Target, a Nostoc NAD-dependent epimerase/dehydratase family protein (possibly one domain): DFCDGCARRRHRLFFTGSDKTALLPFYPYLKRMDDHRPAIVLEEGYAHWRGSYGYVENVAAAIALAVTDHRAKGQIYNVAELEGLSEAELAKTIGRIIAWSGEIIIVPKSHIPELSQLPFNFEQDWLLDSTRIREELNYAEPIDQDEAFRRTIDWERLNPPEASHTSDLLDYETEDAILALDVVV

Starting 64-residue minibinder: RTVEFSLGPNGDEVTIDVDDENPEVEVYFEGNLFIIIRRSKDDPDDVKTIIYRIDDDGRLVRIS

Folding the sequences together gives this model.
């Protein structure tokens, strides 16, 4: 049981349409950056894959707008951030905001050991078209992307997951091996 | 009467009762909870709370 006032001050989760890390969408990138990794390896299909997301306070504002506007009566609206970033773009944005000095390295799927490969189909983007709420109700995000990212980064840093829940996400030995193969000596 | 929202590519529809002509609405996320509080401006004691839980697949499951 949580107090109502406390709940409002914790609106910083990035709500996504594809919830691969339900509570901590930035954690795989943010943890590596905070660990001062020199590079982050992304398989090329995953690197270019796009899924819609929403910052919780922006989603809340869109819903509040619709429920207080009579034009919305009987309507169905999609709500998402205007741009659906690729995973590479998401990682680069986080890195820029926290001034991480490393590099995002994109590799073919064949360079990643089979046991380390993600089991998802990245050939189809998962994008949500929010045009109707924007055009019909004049919705625009009250919190811009950089500020939403900054708040989400701050929240995830204060609320790290239990180590037992994330060990598969942080296989630095495998990543180092992949990076060694891509370097020409 | 309702307004429905899709909150993701696979997200469930969320419905909100808008019988009140001019409600005050708070919407927020807390951990895995998605919480909607509707208050009537005409009767501040008329409060309705709808709570969804976000499961591991990203689906909204109403629990209130």
């Amino acid at each position: 049981d949580f107090c109502d006032g406390c709940a409002r001050r914790r609106h910083r989760l990035f709500f996504t349409g594809s919830d691969k890390t339900a509570l901590l969408p930035f954690y795989p990138y943010l943890k590596r950056m905070d660990d001062h990794r020199p590079a982050i390896v992304l398989e090329e299909g995953y690197a270019h894959w796009r899924g819609s997301y929403g910052y919780v306070e922006n989603v809340a504002a869109a819903i509040a707008l619709a429920v207080t506007d009579h034009r919305a009566k009987g309507q169905i609206y999609n709500v998402a951030e205007l741009e659906g970033l690729s995973e590479a773009e998401l990682a680069k944005t986080i890195g820029r905001i926290i001034a991480w000095s490393g590099e995002i390295i994109i590799v073919p799927k064949s360079h990643i050991p089979e046991l380390s490969q993600l089991p998802f189909n990245f050939e189809q983007d998962w994008l949500l078209d929010s045009t109707r709420i924007r055009e019909e109700l004049n919705y625009a995000e009250p919190i811009d992307q950089d500020e939403a990212f900054r708040r989400t980064i701050d929240w995830e840093r204060l609320n790290p997951p239990e180590a037992s829940h994330t060990s598969d996400l942080l296989d630095y030995e495998t990543e180092d091996a992949i990076l060694a193969l891509d370097v020409v000596v | 009467r309702t307004v429905e929202f899709s909150l993701g590519p696979n997200g469930d529809e969320v419905t909100i009762d808008v019988d009140d002509e001019n409600p005050e609405v708070e919407v927020y996320f807390e951990g895995n909870l998605f919480i909607i509080i509707r208050r009537s401006k005409d009767d501040p004691d008329d409060v309705k709370t709808i709570i969804y839980r976000i499961d591991d697949d990203g689906r909204l499951v109403r629990i209130s």

The target's site combines a helical surface (V56 to T68), a strand (Q75 to N78) and loops bearing F15 and W126. All structures and outcomes here are computed, so real binding may differ. Each round alters the parent, the best binder so far, which initially has no reliably modelled position on the target.

## Round 1

What does E26->P do to affinity? Prediction: it lowers it.

Neither version docks convincingly. Proline lacks a backbone NH and may disrupt the binder's third strand.

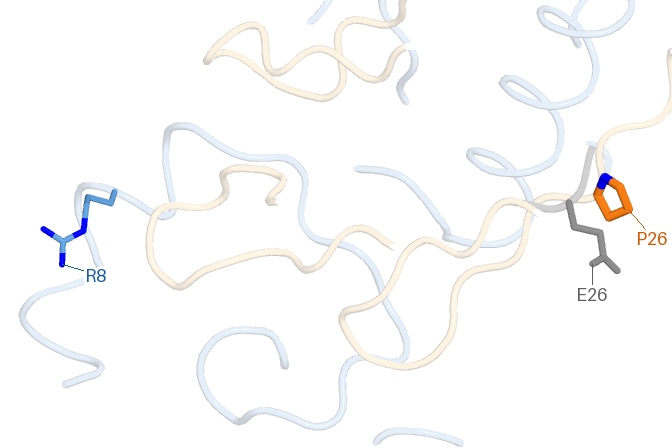
E26->P near target R8, with the old side chain gray, the new one orange and target residues blue. In every panel, a dashed line is a polar contact in that particular model; the discussion ignores those that don't recur across predictions.

## Round 2

Is N10->M a downgrade from the parent? Prediction: no, essentially a lateral move.

The binder's new loop methionine rests against target W126, but this nonpolar contact brings no clear gain.

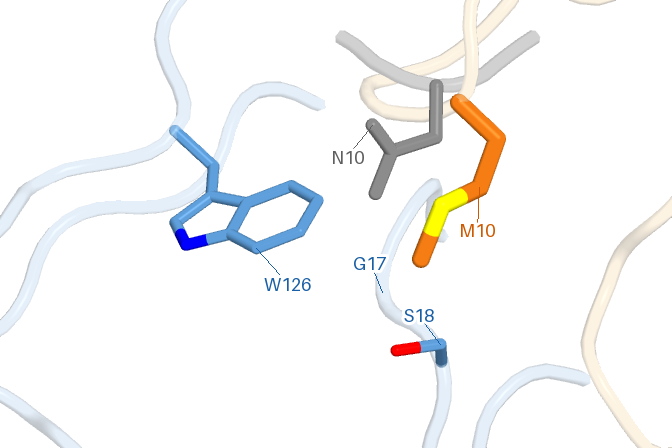
N10->M with target G17, S18 and W126.

## Round 3

Does E4->D + D57->M favour or disfavour binding? Prediction: neither.

Shortening an acid in the binder's first strand and removing one from a loop leaves the placement uncertain.

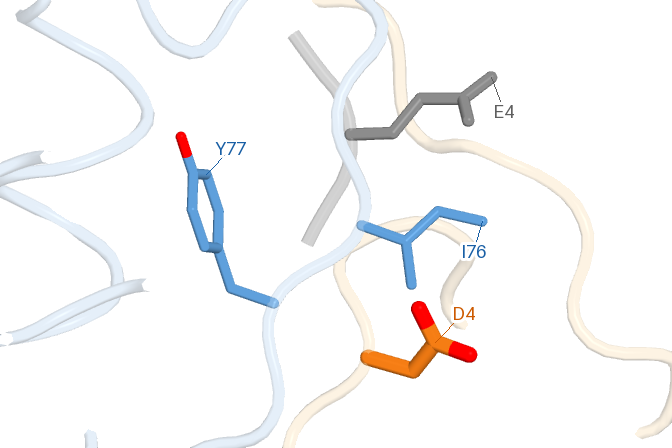
E4->D with target I76 and Y77, the old binder overlaid on the new pose.

## Round 4

Is E26->D an upgrade? Prediction: no, a sideways move.

The shorter acid finds no lasting target contact. Unlike proline, it keeps the strand's backbone NH.

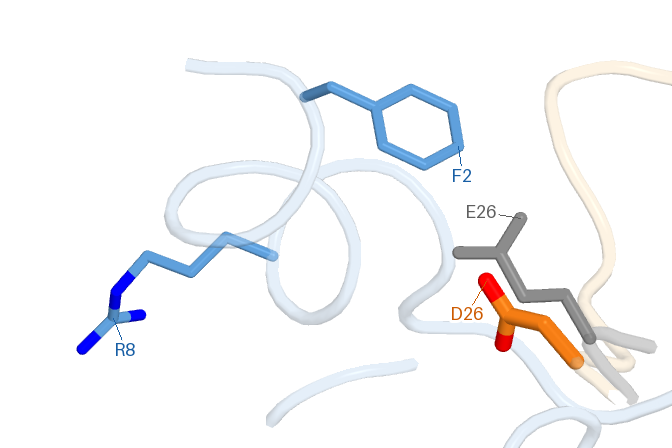
E26->D with target F2 and R8.

## Round 5

How does E4->Q + F34->R affect affinity? Prediction: it falls.

Docking remains unresolved. Arginine replaces an aromatic ring in the binder's fourth strand, possibly unsettling the fold, but either substitution could be responsible.

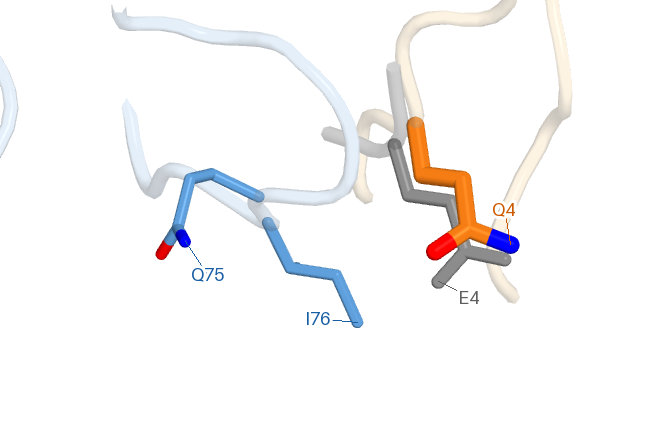
E4->Q with target Q75 and I76.

## Round 6

Should E13->L + E30->T count as a downgrade? Prediction: yes.

The binder loses acids from a loop and its third strand. With no dependable pose, contacts cannot say why this hurts.

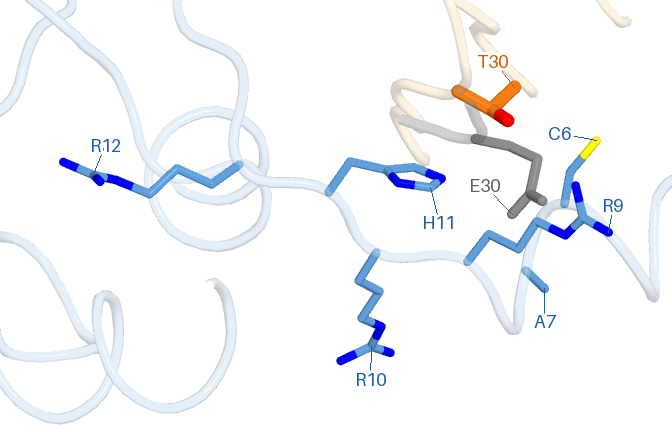
E30->T with target R9, R10, H11 and R12.

## Round 7

Does R1->D + L7->V help or hinder binding? Prediction: it does neither.

In the binder's loops, D1 now meets the oppositely charged target K73 and V7 touches target F15, without net benefit.

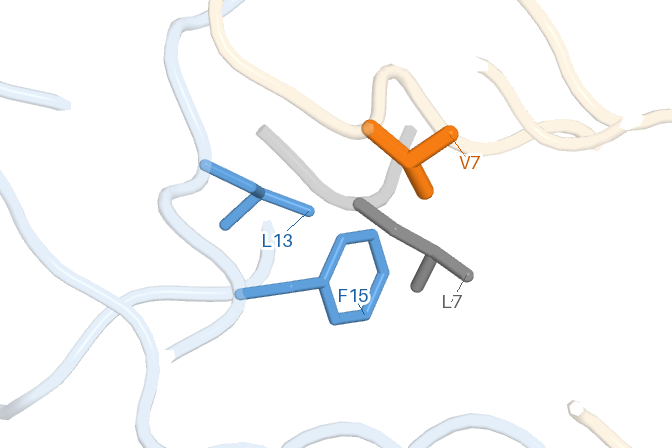
L7->V with target L13 and F15, the old binder overlaid on the new pose.

## Round 8

Does P9->V + F34->E improve on the parent? Prediction: no, it is a downgrade.

The binder loses a loop proline and still fails to settle. Both pairs that put a charge at its position 34 fare worse, hinting that the ring matters.

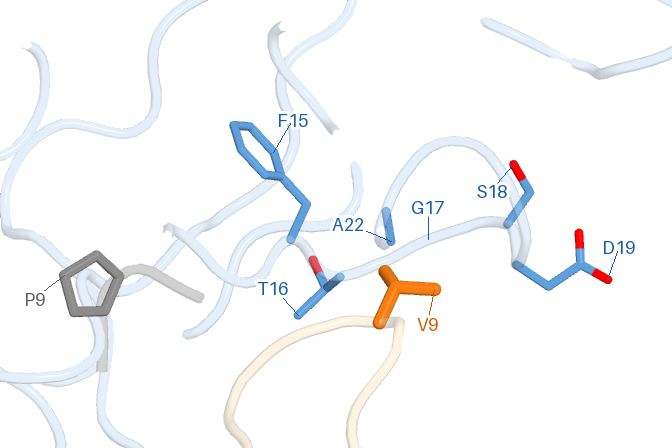
P9->V with target F15 to D19 and A22, the old binder overlaid on the new pose.

## Round 9

What happens to affinity with S6->Q + G8->M? Prediction: it rises.

A defined pose appears. Binder Q6, in the first strand, forms backbone hydrogen bonds with target Y77 and V79 and lies against N78, as when neighbouring strands pair. In the following loop, M8 offers target F15 a nonpolar side chain that glycine lacks. Either substitution may drive the gain, and both enter the parent.

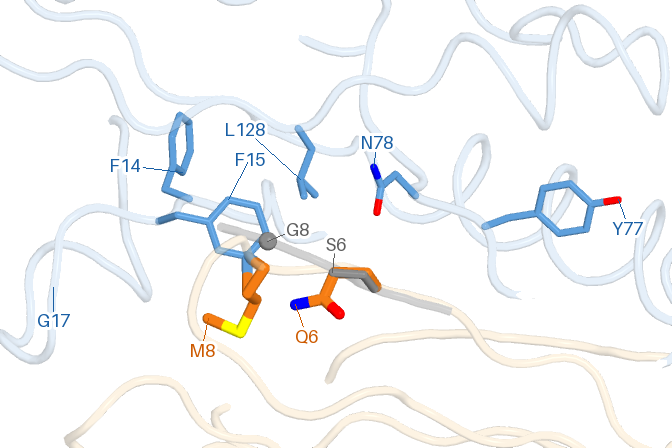
S6->Q + G8->M with target F15, Y77, N78 and L128.

## Round 10

Is E4->L a step down? Prediction: yes.

Binder E4 bonds through its backbone to target Q75 and Y77 and leans on I76. With leucine, the pose becomes uncertain. Leucine could make the same backbone bonds, so these contacts leave the loss unexplained.

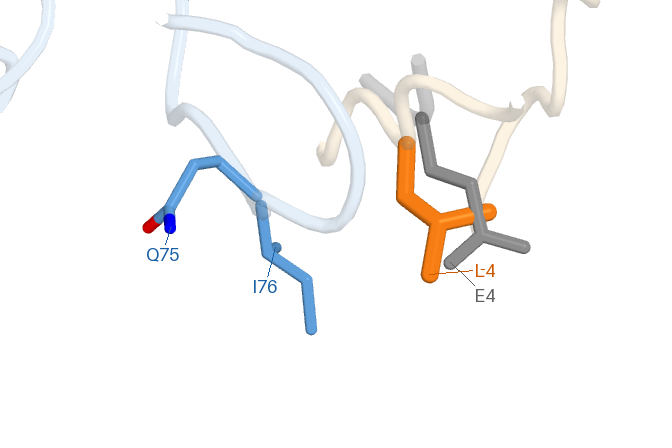
E4->L with target Q75 and I76.

## Round 11

Does E4->K + R38->L favour or disfavour binding? Prediction: it strongly favours it.

Binder K4 keeps the glutamate's contacts. In the fourth strand, R38 only grazes target V67, and L38 has no stable partner. Binder F5 gains target Y77, while binder V18 loses target K73. These small changes hardly explain so large a gain, and neither substitution is tested alone. Both carry forward.

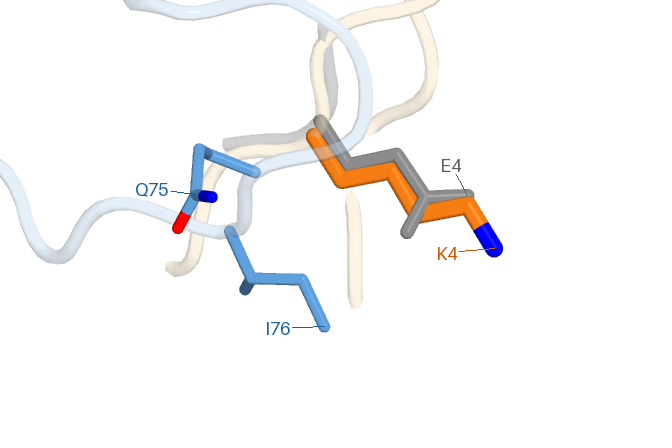
E4->K with target Q75 and I76.

## Round 12

Is R1->S + P23->S an upgrade? Prediction: no, a large downgrade.

Binder residue 1 goes from skimming target V67 to H70 to touching K73. The binder's loop residue P23 sits on target V67, whereas serine merely brushes T68. The binder shifts, and its V3, F5 and V25 lose target A66, Y77 and A60, respectively. Losing proline's rigid, nonpolar ring may contribute.

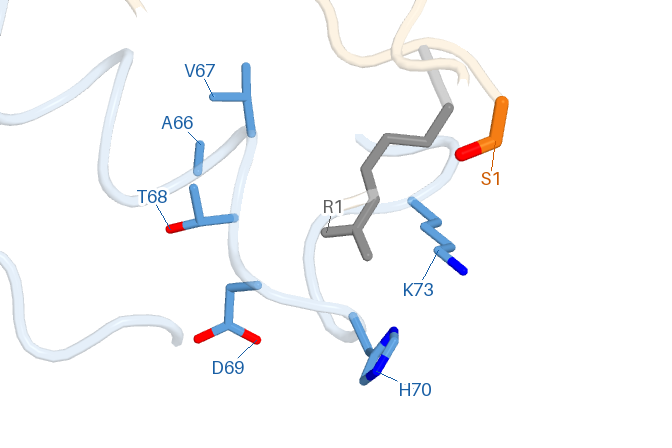
R1->S with target A66 to H70 and K73.

## Round 13

What does I16->S do to affinity? Prediction: it lowers it sharply.

I16, in the binder's second strand, covers target V67. With small, polar serine, no reliable pose remains, suggesting that this spot needs nonpolar bulk.

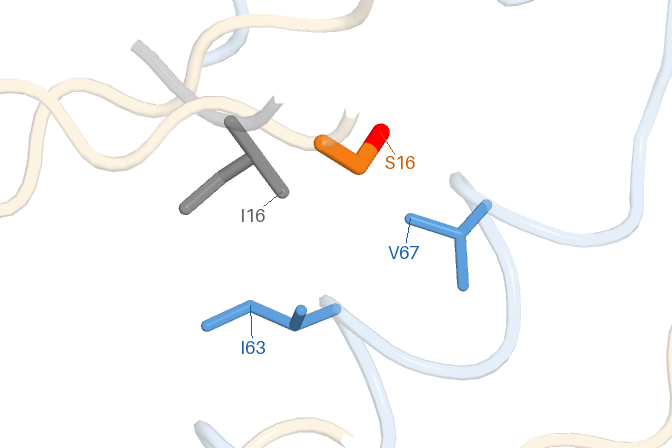
I16->S with target I63 and V67.

## Round 14

Is L7->Y a downgrade? Prediction: yes, a large one.

Binder L7 nestles among target F14, V59 and V79, while tyrosine only grazes V79 and L128. The binder moves, its V25 trading target A60 and I63 for V67 and T68. Tyrosine is probably too large, whereas the smaller valine was tolerated in an earlier pair.

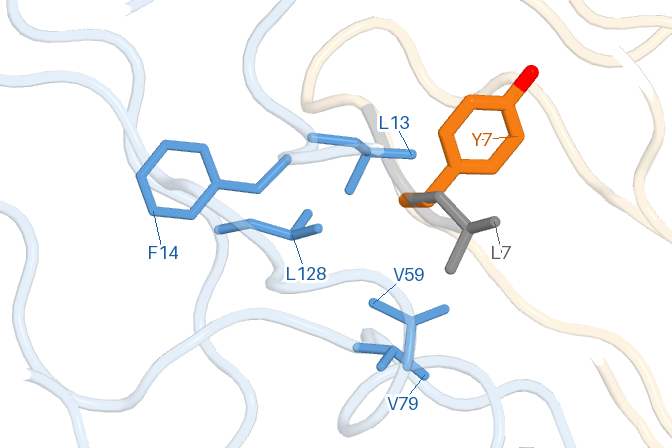
L7->Y with target F14, V59, V79 and L128.

## Round 15

Does I16->F help or hinder binding? Prediction: it hinders it greatly.

The ring still touches target V67, and binder F5, V25 and V27 gain helix contacts. However, binder T2 loses its backbone bond to target G74, and binder V3 leaves target A66 and A72. Taken with the serine result, this suggests that position 16 needs the right size as well as nonpolar character.

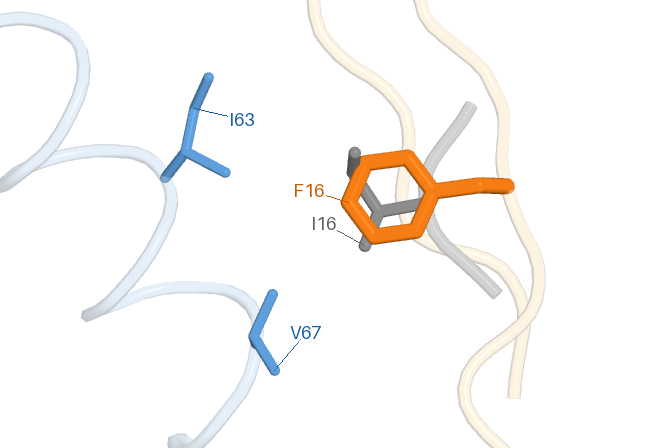
I16->F with target I63 and V67.

## Round 16

Is E26->Q + F29->A an upgrade? Prediction: no, a sideways move.

Binder residue 26 skims target A60 either way. Further along that strand, F29 presses on target R12, F14 and V56, while alanine makes only glancing contacts. The binder shifts and loses backbone bonds to target G74 and Q75. New contacts, binder E13 with target I76 and binder I36 with target I63, may compensate.

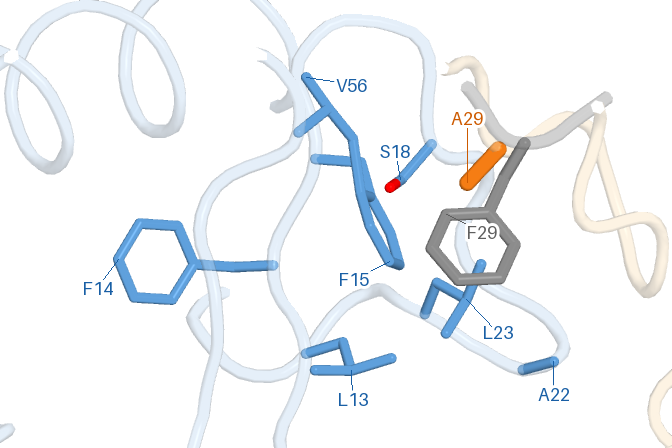
F29->A with target L13, F14, F15 and V56.

## Round 17

How does S64->N affect affinity? Prediction: it holds steady.

The binder's last residue has no persistent target contact in either form, although binder I36 picks up target I63.

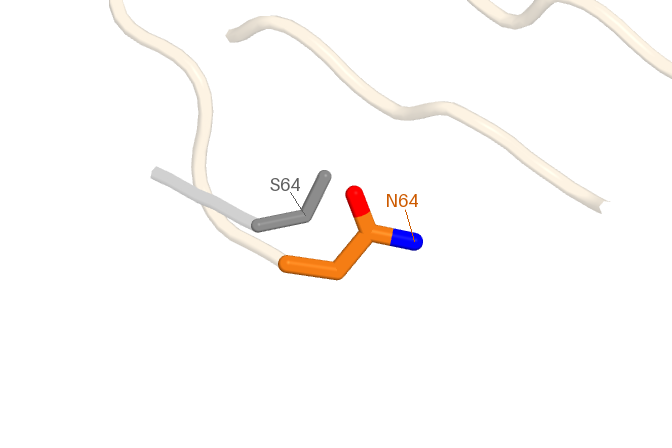
S64->N, with no target residue close enough to draw.

## Round 18

Should I37->E count as a downgrade? Prediction: no, an upgrade.

Neither side chain, in the binder's fourth strand, holds a target contact, so the effect is probably indirect. The pose shifts: binder R1 meets target K73, binder E21 hydrogen bonds to target H70, and binder F29 bonds through its backbone to target T21. Binder F5 and F29 lose target Y77 and R12, respectively. The substitution is kept.

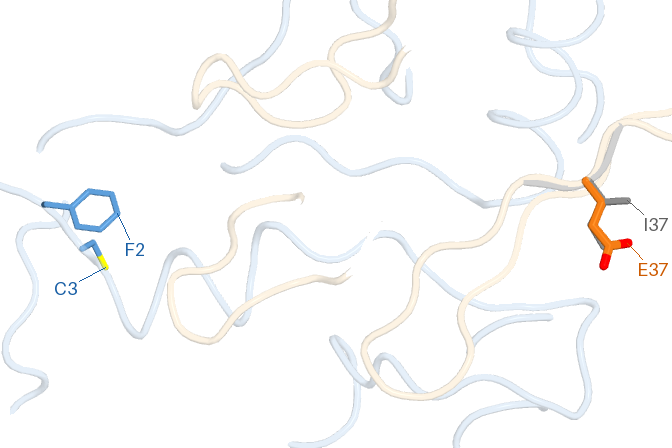
I37->E with target F2 and C3.

## What the target wants

The best design carries E4->K + S6->Q + G8->M + I37->E + R38->L: RTVKFQLMPNGDEVTIDVDDENPEVEVYFEGNLFIIELRSKDDPDDVKTIIYRIDDDGRLVRIS

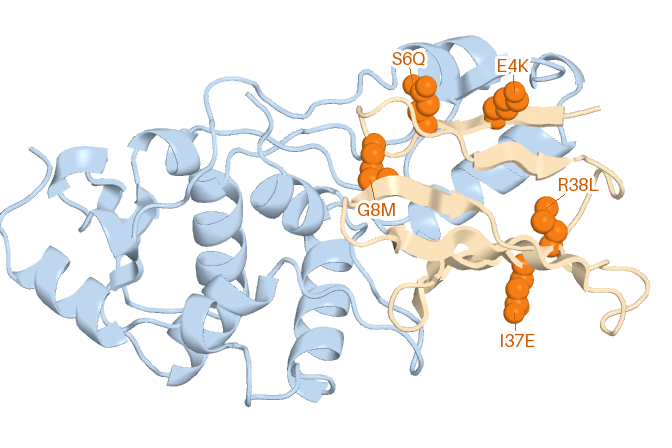
The final complex, with the target pale blue, the binder pale orange and side chains that differ from the start as orange spheres.

This design has a confident modelled interface and is predicted to bind far better than the start. The predictions favour a binder strand whose T2, K4 and Q6 pair through the backbone with target G74, Q75, Y77 and V79. Lysine at 4 and glutamine at 6 belong to the improving pairs, though neither is tested alone.

Beside that strand, they favour nonpolar binder side chains, V3, F5, L7, I16, P23, V25 and V27, covering the target's helical surface from V56 to V67. Fit seems most important at binder positions 7 and 16, where medium aliphatic residues do best. At the edges, binder M8 meets target H11, binder P9 lies on target W126 to L128, and binder E21 bonds to target H70. Glutamate is preferred to isoleucine at binder position 37 despite having no steady contact.

The predictions argue against aromatic rings at binder positions 7 and 16, serine at 16, leucine at 4 and proline at 26. On the weaker evidence of paired substitutions, they also discourage replacing binder P23 with serine or F34 with a charged residue.